# A helical minibinder against a bacterial flavin reductase-like protein

The starting design is a minibinder of 87 residues that rests three helices against its target, a bacterial flavin reductase-like domain-containing protein.

Target sequence: MSFQEIDLLKEDMNPFQKIGEEWFLITAGDEDGYNMMTASWGFLGVIWGKNTAISVVRPQRYTKQFVDKEEYFTMSFFGTERRDALAFCGSKSGRDYDKAKETGLTPMFLDETVSFEEAELVLVCKKVYVDEIKKQNFLDMMIPDTSYPNQDYHTVYVGEIVKAYRKG

Starting design: MIEKIIKVFKKINKKADKLFKSKGPSEKDLETMKILKEEALKLFYKAKEYVKKYGDSDENSKILQEIIDKLINIFDMLSMILRFYGL

Predicted starting complex, target first:
């Protein structure tokens, strides 16, 4: 089964289901080195006249250095069939494991970035804006009290979705 | 002191690994995840207290910082799974 490039304007997808229930892998790198991690926080939308995705990464995650270094990152979606692989990729660090080998995921190198052959939907994102969530900007202090007790506020990566692929 | 933190972390990590391999956690597994989430948070604060007291350059503090990072990953993953089941 091969990937087909798709037009996001013609896709009927629910971001709450895709991100919050199915989760995704955020991945960055190339053949010389890459890393990925599981995320269930993010956004798909439109800003600056562009189809965009937002992913967030805590400062201590091994994946952060890869996303920071690269011009592109991918968001890879697997439906619910790979829940155990995504649980591993979210709970374990690429510092300690070859996570693709441990989970049976096969890296698929694209022109500027990397995803996985087992994904059902791949979004190729070019970073266009980066910021850090700031404690003083919260209007509901319950959020940072519960989500950031280590003061490890997420970095926010906004990427233009420059290509999207789905298995045909 | 640090030995006990490491021992408790290894126990938490082993339980988390077993729970994360399950495709369909039972009601008992979900209850265990709730308990484990609280245990991870408790150990996180104990490790943070040590690092605060002895400083970041202490050899034991460097070991505990790795444990802190791993506890955050476990806590986040438990939260994600529990949210999926409405918990």
């Amino acid at each position: 089964m091969s990937f087909q490039e798709i037009d996001l304007l013609k896709e009927d997808m629910n971001p709450f289901q895709k991100i919050g229930e199915e989760w995704f892998l955020i991945t960055a790198g190339d053949e010389d080195g890459y890393n990925m991690m599981t995320a269930s926080w993010g956004f798909l939308g439109v800003i600056w006249g562009k189809n965009t995705a937002i992913s967030v990464v805590r400062p201590q995650r091994y994946t952060k250095q890869f996303v920071d270094k690269e011009e592109y990152f991918t968001m890879s979606f697997f439906g619910t069939e790979r829940r155990d692989a995504l649980a591993f990729c979210g709970s374990k660090s690429g510092r300690d494991y070859d996570k693709a080998k441990e989970t049976g995921l096969t890296p698929m190198f694209l022109d500027e970035t990397v995803s996985f052959e087992e994904a059902e939907l791949v979004l190729v994102c070019k970073k266009v804006y980066v910021d850090e969530i700031k404690k003083q900007n919260f209007l509901d202090m319950m959020i940072p009290d519960t989500s950031y007790p280590n003061q490890d506020y997420h970095t926010v990566y906004v990427g233009e979705i420059v290509k999207a692929y789905r298995k045909g | 002191m640090i030995e006990k933190i490491i021992k408790v972390f290894k126990k938490i990590n082993k339980k988390a690994d077993k729970l994360f391999k399950s495709k369909g956690p039972s009601e008992k597994d979900l209850e265990t995840m709730k308990i484990l989430k609280e245990e991870a948070l408790k150990l996180f604060y104990k490790a943070k207290e040590y690092v605060k007291k002895y400083g970041d350059s202490d050899e034991n503090s460097k070991i505990l910082q790795e444990i802190i990072d791993k506890l955050i990953n476990i806590f986040d993953m438990l939260s994600m799974i529990l949210r999926f089941y409405g918990l």

The binder's third helix makes most of the contacts, running from the target's Arg58, Gln60 and Arg61, past Trp23, to Gly20 and Glu21. The first helix meets target Ala87, Ser91 and Lys92, and the second lies against target Pro149 and Asn150. All structures and changes in binding described here are computed, and none has been checked by experiment. Mutations always refer to the binder, and each variant is compared with the best design so far.

## The middle of the third helix

I72Y is strongly disfavored by the calculation. The original Ile72 fits against the target's Arg58 and Asn150, whereas the tyrosine variant cannot be placed on the target with confidence. The ring may be too bulky for this space.

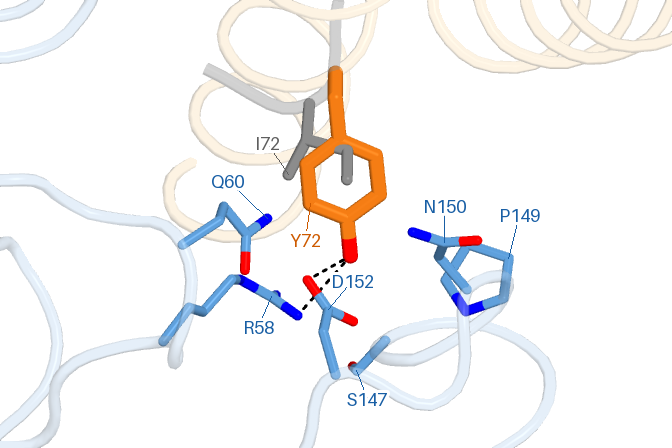
I72Y is shown near target Arg58, Gln60 and Asn150, with the old side chain in gray, the new one in orange and target residues in blue. In every panel, a dashed line is a polar contact in that particular model; the text goes by what most predictions agree on, which may be fewer bonds.

The calculation also weighs heavily against M77E. Met77 lies among target Trp23, Thr38, Ala87, Gly90 and Ser91, and with glutamate no reliable complex emerges. A likely reason is the cost of burying a carboxylate against an uncharged surface.

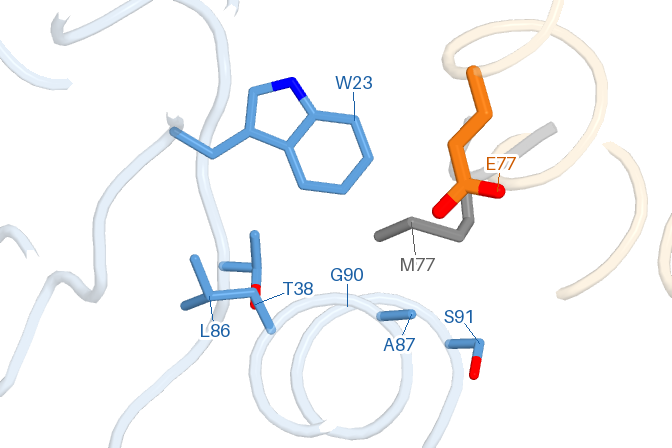
M77E is shown with target Trp23, Thr38, Ala87, Gly90 and Ser91.

N73H is likewise disfavored by a wide margin. Asn73 donates or accepts a hydrogen bond with target Arg61 and touches target Ser91. The histidine variant has no dependable binding arrangement, perhaps because a rigid ring cannot fit where the small amide does.

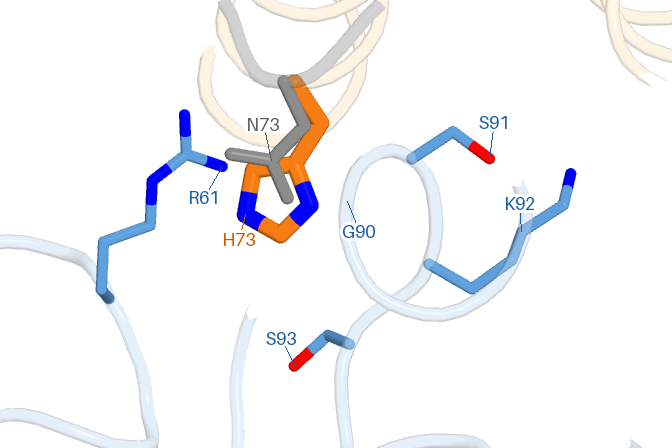
N73H is shown beside target Arg61, Ser91 and Lys92.

## The end of the third helix and the face of the first

R83D makes essentially no difference to the calculation and is not kept. The binder's Arg83 forms a hydrogen bond to the backbone of target Gly20, while aspartate only grazes target Trp41 and Ser147.

The whole binder also shifts. Its Lys21, Lys23 and Leu41 gain contacts with target Asp84, Thr80 and Pro149, respectively, while its Phe44, Asp69 and Ile72 lose theirs with Pro149, Gln60 and Arg58. These gains and losses may roughly cancel.

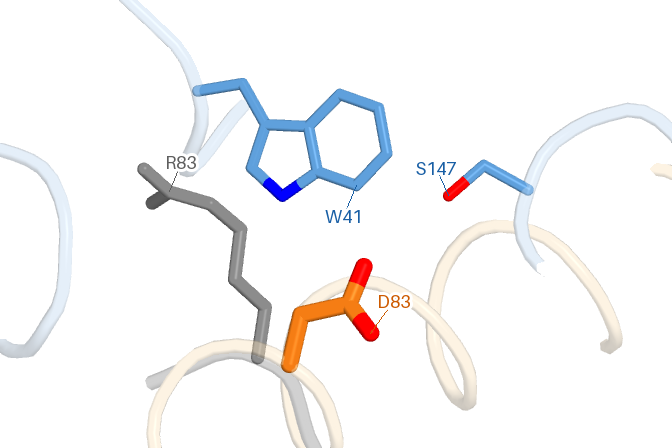
R83D is shown near target Trp41 and Ser147, with the old binder laid onto the new position.

F20I is disfavored. The binder's Phe20 covers target Ala87 and Ser91, but isoleucine reaches only Ala87. Contacts also disappear along the third helix, including the hydrogen bond to target Gly20, which suggests that the broad ring helps seat the binder as a whole.

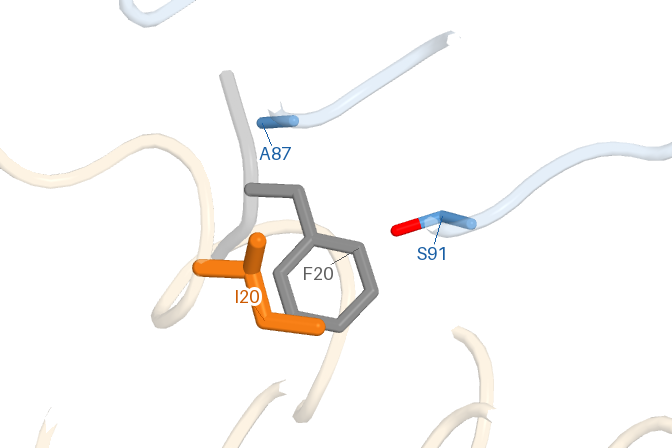
F20I is shown against target Ala87 and Ser91.

The calculation favors F84Y, and this variant becomes the best design so far. Both rings lie against the target's Glu21 and Arg83, so the contacts do not explain the gain. A hydroxyl may suit these charged surroundings while leaving the aromatic surface intact.

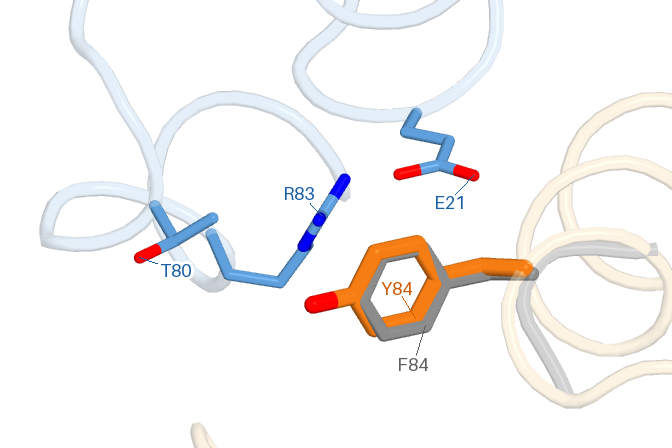
F84Y is shown with target Glu21, Thr80 and Arg83.

## Contacts with the target's loops

I72L, made in the design that now carries Tyr84, is disfavored by the calculation. Leucine keeps isoleucine's contact with target Asn150 but loses that with Arg58, and the binder's Lys23 parts from target Asp84. Since the two side chains are isomers, the difference probably lies in shape: leucine branches farther from the backbone.

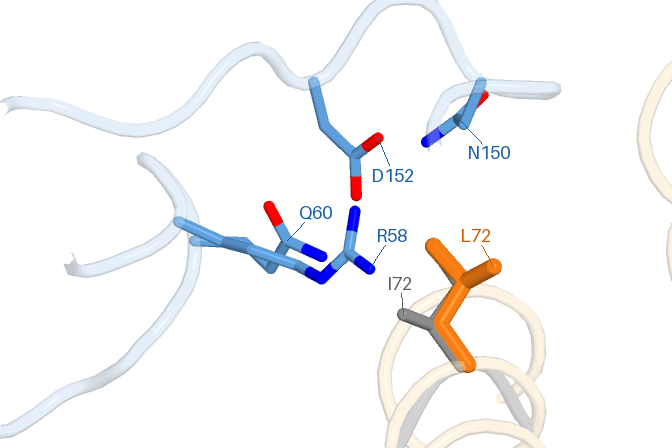
I72L is shown among target Arg58, Gln60, Asn150 and Asp152.

N13E is favored and joins Tyr84 in the best design so far. In the first helix, the hydrogen bond from Asn13 to target Lys92 becomes a salt bridge. The binder's Asp17 already pairs with this lysine in the starting design, and the added negative charge plausibly strengthens the predicted attraction.

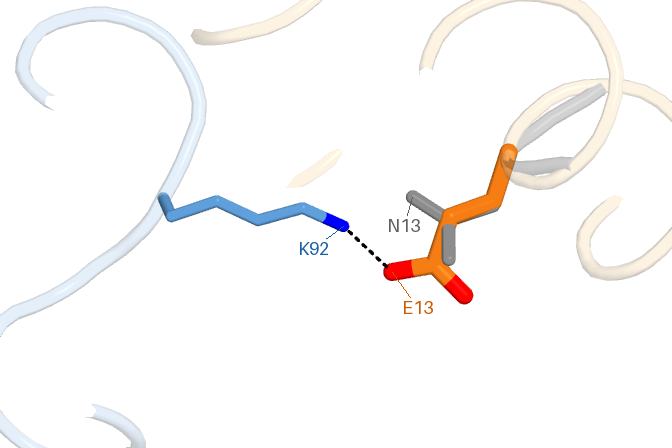
N13E is shown beside target Lys92.

## Along the third helix

With M77G, the calculation turns sharply against the design. Methionine's contacts with target Trp23, Thr38, Ala87 and Gly90 give way to a complex too uncertain to interpret. Glycine has no side chain to cover this patch, and its flexibility may also weaken the helix.

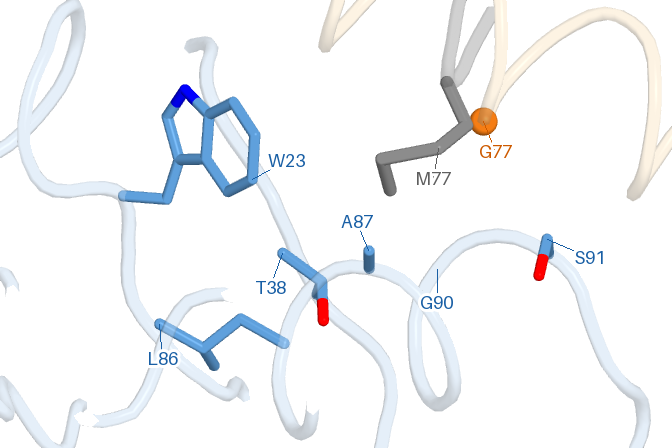
M77G is shown with target Trp23, Thr38, Ala87 and Gly90.

K70G is disfavored too, though less severely. In the best design so far, Lys70 only brushes target Asp96, and glycine makes no lasting contact. With so little lost at the interface, glycine's poor ability to support a helix is a plausible cause.

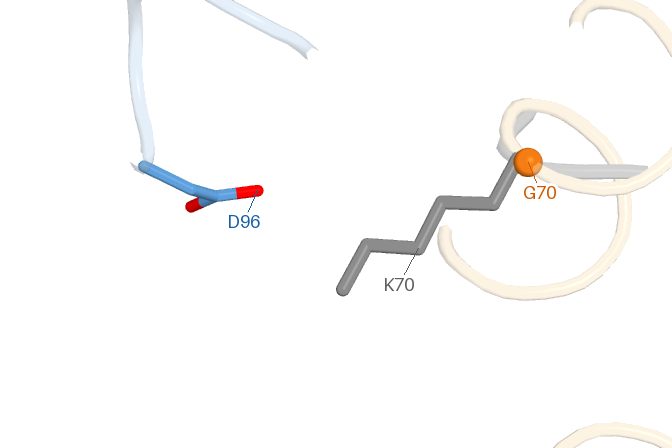
K70G is shown near target Asp96.

The calculation disfavors R83Q. Glutamine loses the arginine's hydrogen bond to target Gly20 and finds no steady partner. The binder's Tyr84 also separates from the target's Arg83. A hydrogen bond regained between binder Asn73 and target Arg61 is apparently not enough to compensate.

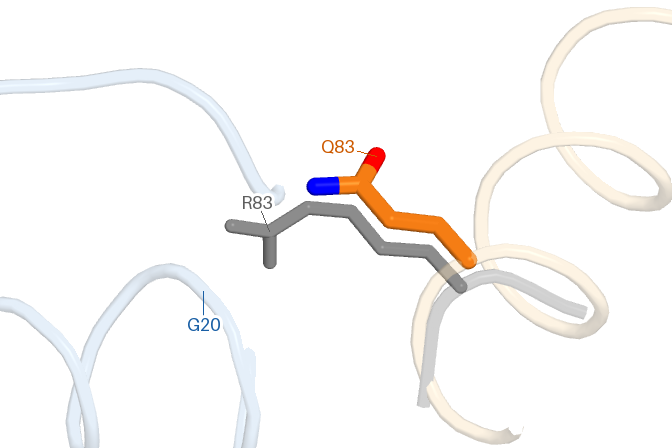
R83Q is shown near target Gly20.

Y84E is disfavored as well. Glutamate forms a salt bridge with the target's Arg83, but the ring's packing against that residue and Glu21 is gone, as is the contact between binder Lys23 and target Asp84. An aromatic surface seems to be worth more here than an ion pair, and the nearby target Glu21 may repel the new charge.

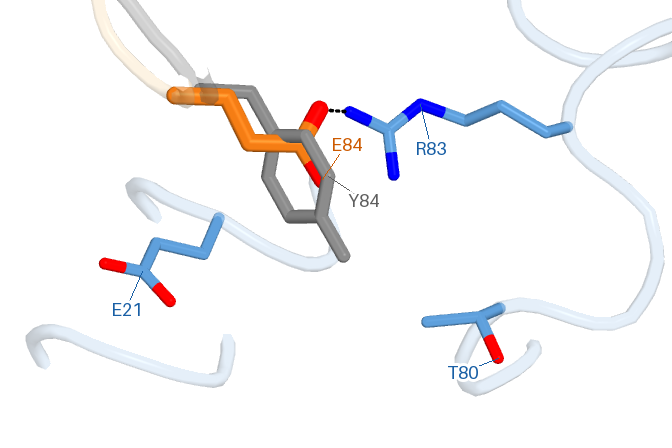
Y84E is shown with target Glu21, Thr80 and Arg83.

R83E comes out disfavored by the calculation. The hydrogen bond to target Gly20 is exchanged for one to Trp41. Binder Leu41 replaces Phe44 against target Pro149, Ile72 moves from target Arg58 to Gln60, Asn73 bonds to target Arg61, and Lys23 leaves target Asp84.

Negative charge alone is an unlikely explanation, since aspartate was tolerated in the starting design. Arginine's backbone bond appears useful, but the cost of losing it may depend on how the binder resettles.

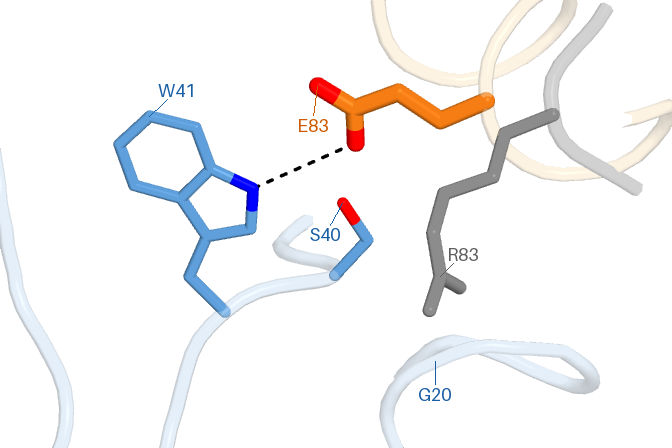
R83E is shown with target Gly20, Ser40 and Trp41.

M77V is favored by the calculation and is carried forward with Glu13 and Tyr84. Valine gives up methionine's reach to target Trp23 and Thr38, keeps Ala87 and Gly90, and adds Ser91. A compact hydrophobic group may let the helix sit snugly against these small residues. Taken with the glutamate and glycine variants, this suggests that the site needs nonpolar bulk, but not a long side chain.

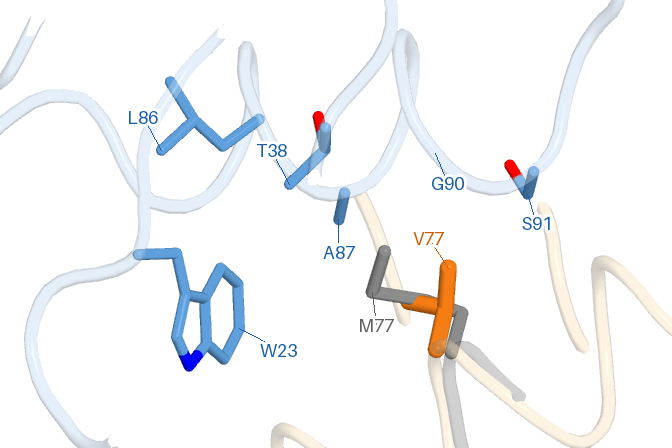
M77V is shown with target Trp23, Thr38, Ala87, Gly90 and Ser91.

## A binder loop and the flanks of the interface

Y54H leaves the calculated result about where it was and is not adopted. Position 54 lies in a binder loop, where neither tyrosine nor histidine makes steady contact with the target.

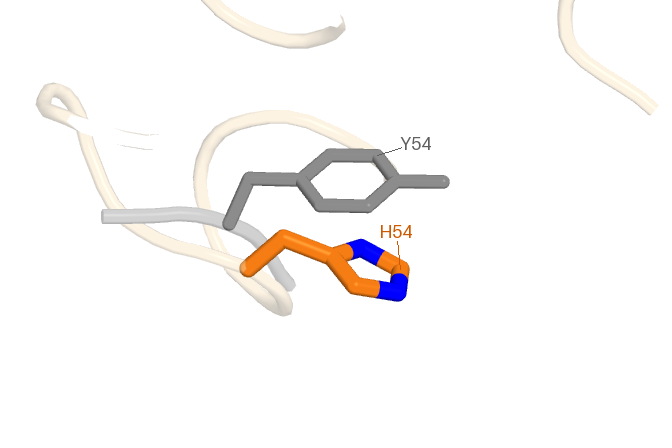
Y54H is shown with no target residue close enough to be drawn.

K70R is neither favored nor disfavored, so lysine stays. Lys70 forms a salt bridge with target Asp96 in the current design, while arginine holds no stable contact. The bridge therefore seems dispensable, consistent with the idea that glycine's penalty here arises from the helix.

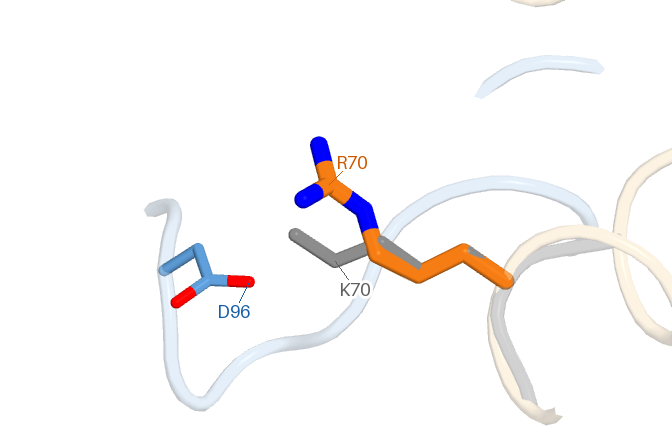
K70R is shown near target Asp96.

The calculation is indifferent to I72V, and isoleucine is retained. Valine loses the contact with target Asn150 but preserves that with Arg58, the reverse of leucine. Branching close to the backbone, shared by valine and isoleucine but absent from leucine and tyrosine, may be what fits beside Arg58.

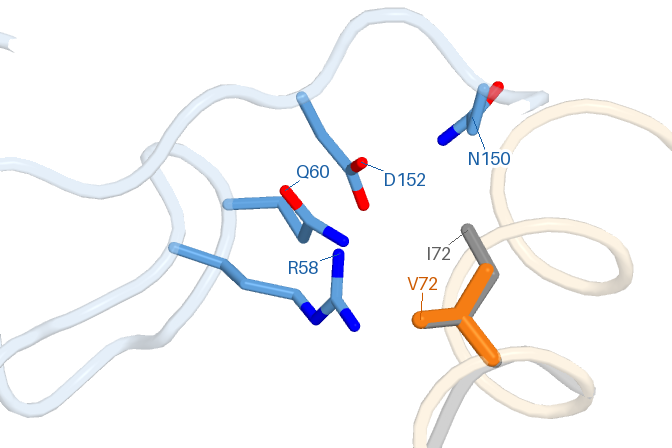
I72V is shown among target Arg58, Gln60, Asn150 and Asp152.

Y45F is also neutral in the calculation and is not taken up. Either ring rests against target Pro149 from the second helix, so the hydroxyl appears to add little.

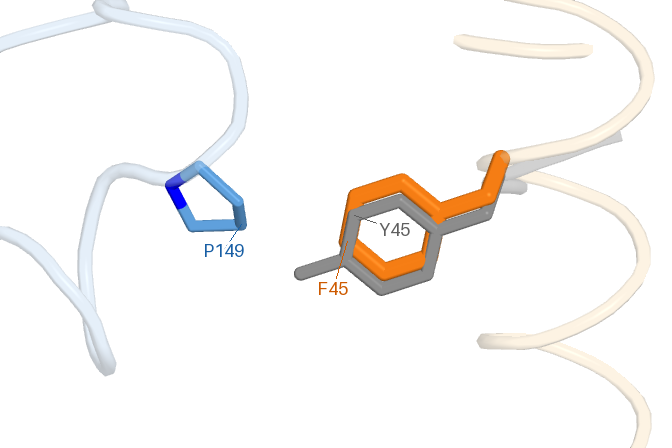
Y45F is shown against target Pro149.

## What the target asks of a binder

The best design overall combines N13E, M77V and F84Y. The calculation favors it greatly over the starting design, and its interface is predicted with confidence.

Final design: MIEKIIKVFKKIEKKADKLFKSKGPSEKDLETMKILKEEALKLFYKAKEYVKKYGDSDENSKILQEIIDKLINIFDVLSMILRYYGL

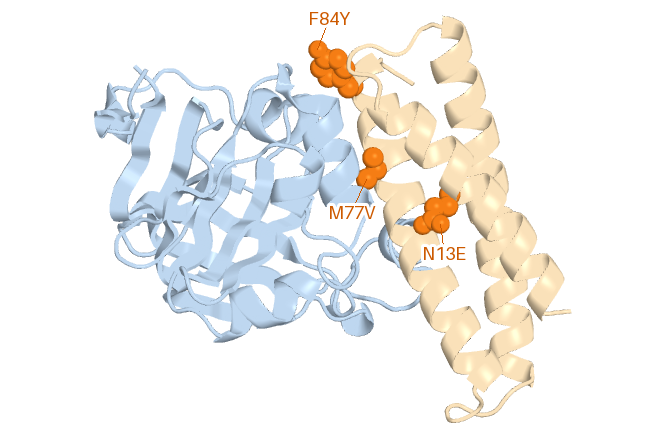
The final complex is shown with the target in pale blue, the binder in pale orange and the side chains that differ from the start as orange spheres.

The predictions favor nonpolar cover for the target's Ala87, Gly90 and Ser91, supplied by a compact valine at binder position 77 and a broad phenylalanine at 20. Nearby, they prefer the small amide of Asn73 to histidine, and isoleucine or valine at 72 against target Arg58. The binder's Met80 and Ile81 against target Trp23, Asp76 paired with Arg58, and Phe44 and Lys48 beside Asn150 also belong to the modelled interface, though none was varied.

Around this center, the predictions favor an acidic side chain at binder position 13 facing target Lys92, tyrosine at 84 against target Glu21 and Arg83, and keeping arginine at 83 to reach the Gly20 backbone. Positions 45, 54 and 70 tolerate the conservative changes tried. The changes to avoid, by these predictions, are glutamate at 77, glycine at 70 or 77, new rings at 72 or 73, leucine at 72, glutamine or glutamate at 83, and loss of the ring at 20 or 84, even in exchange for a salt bridge.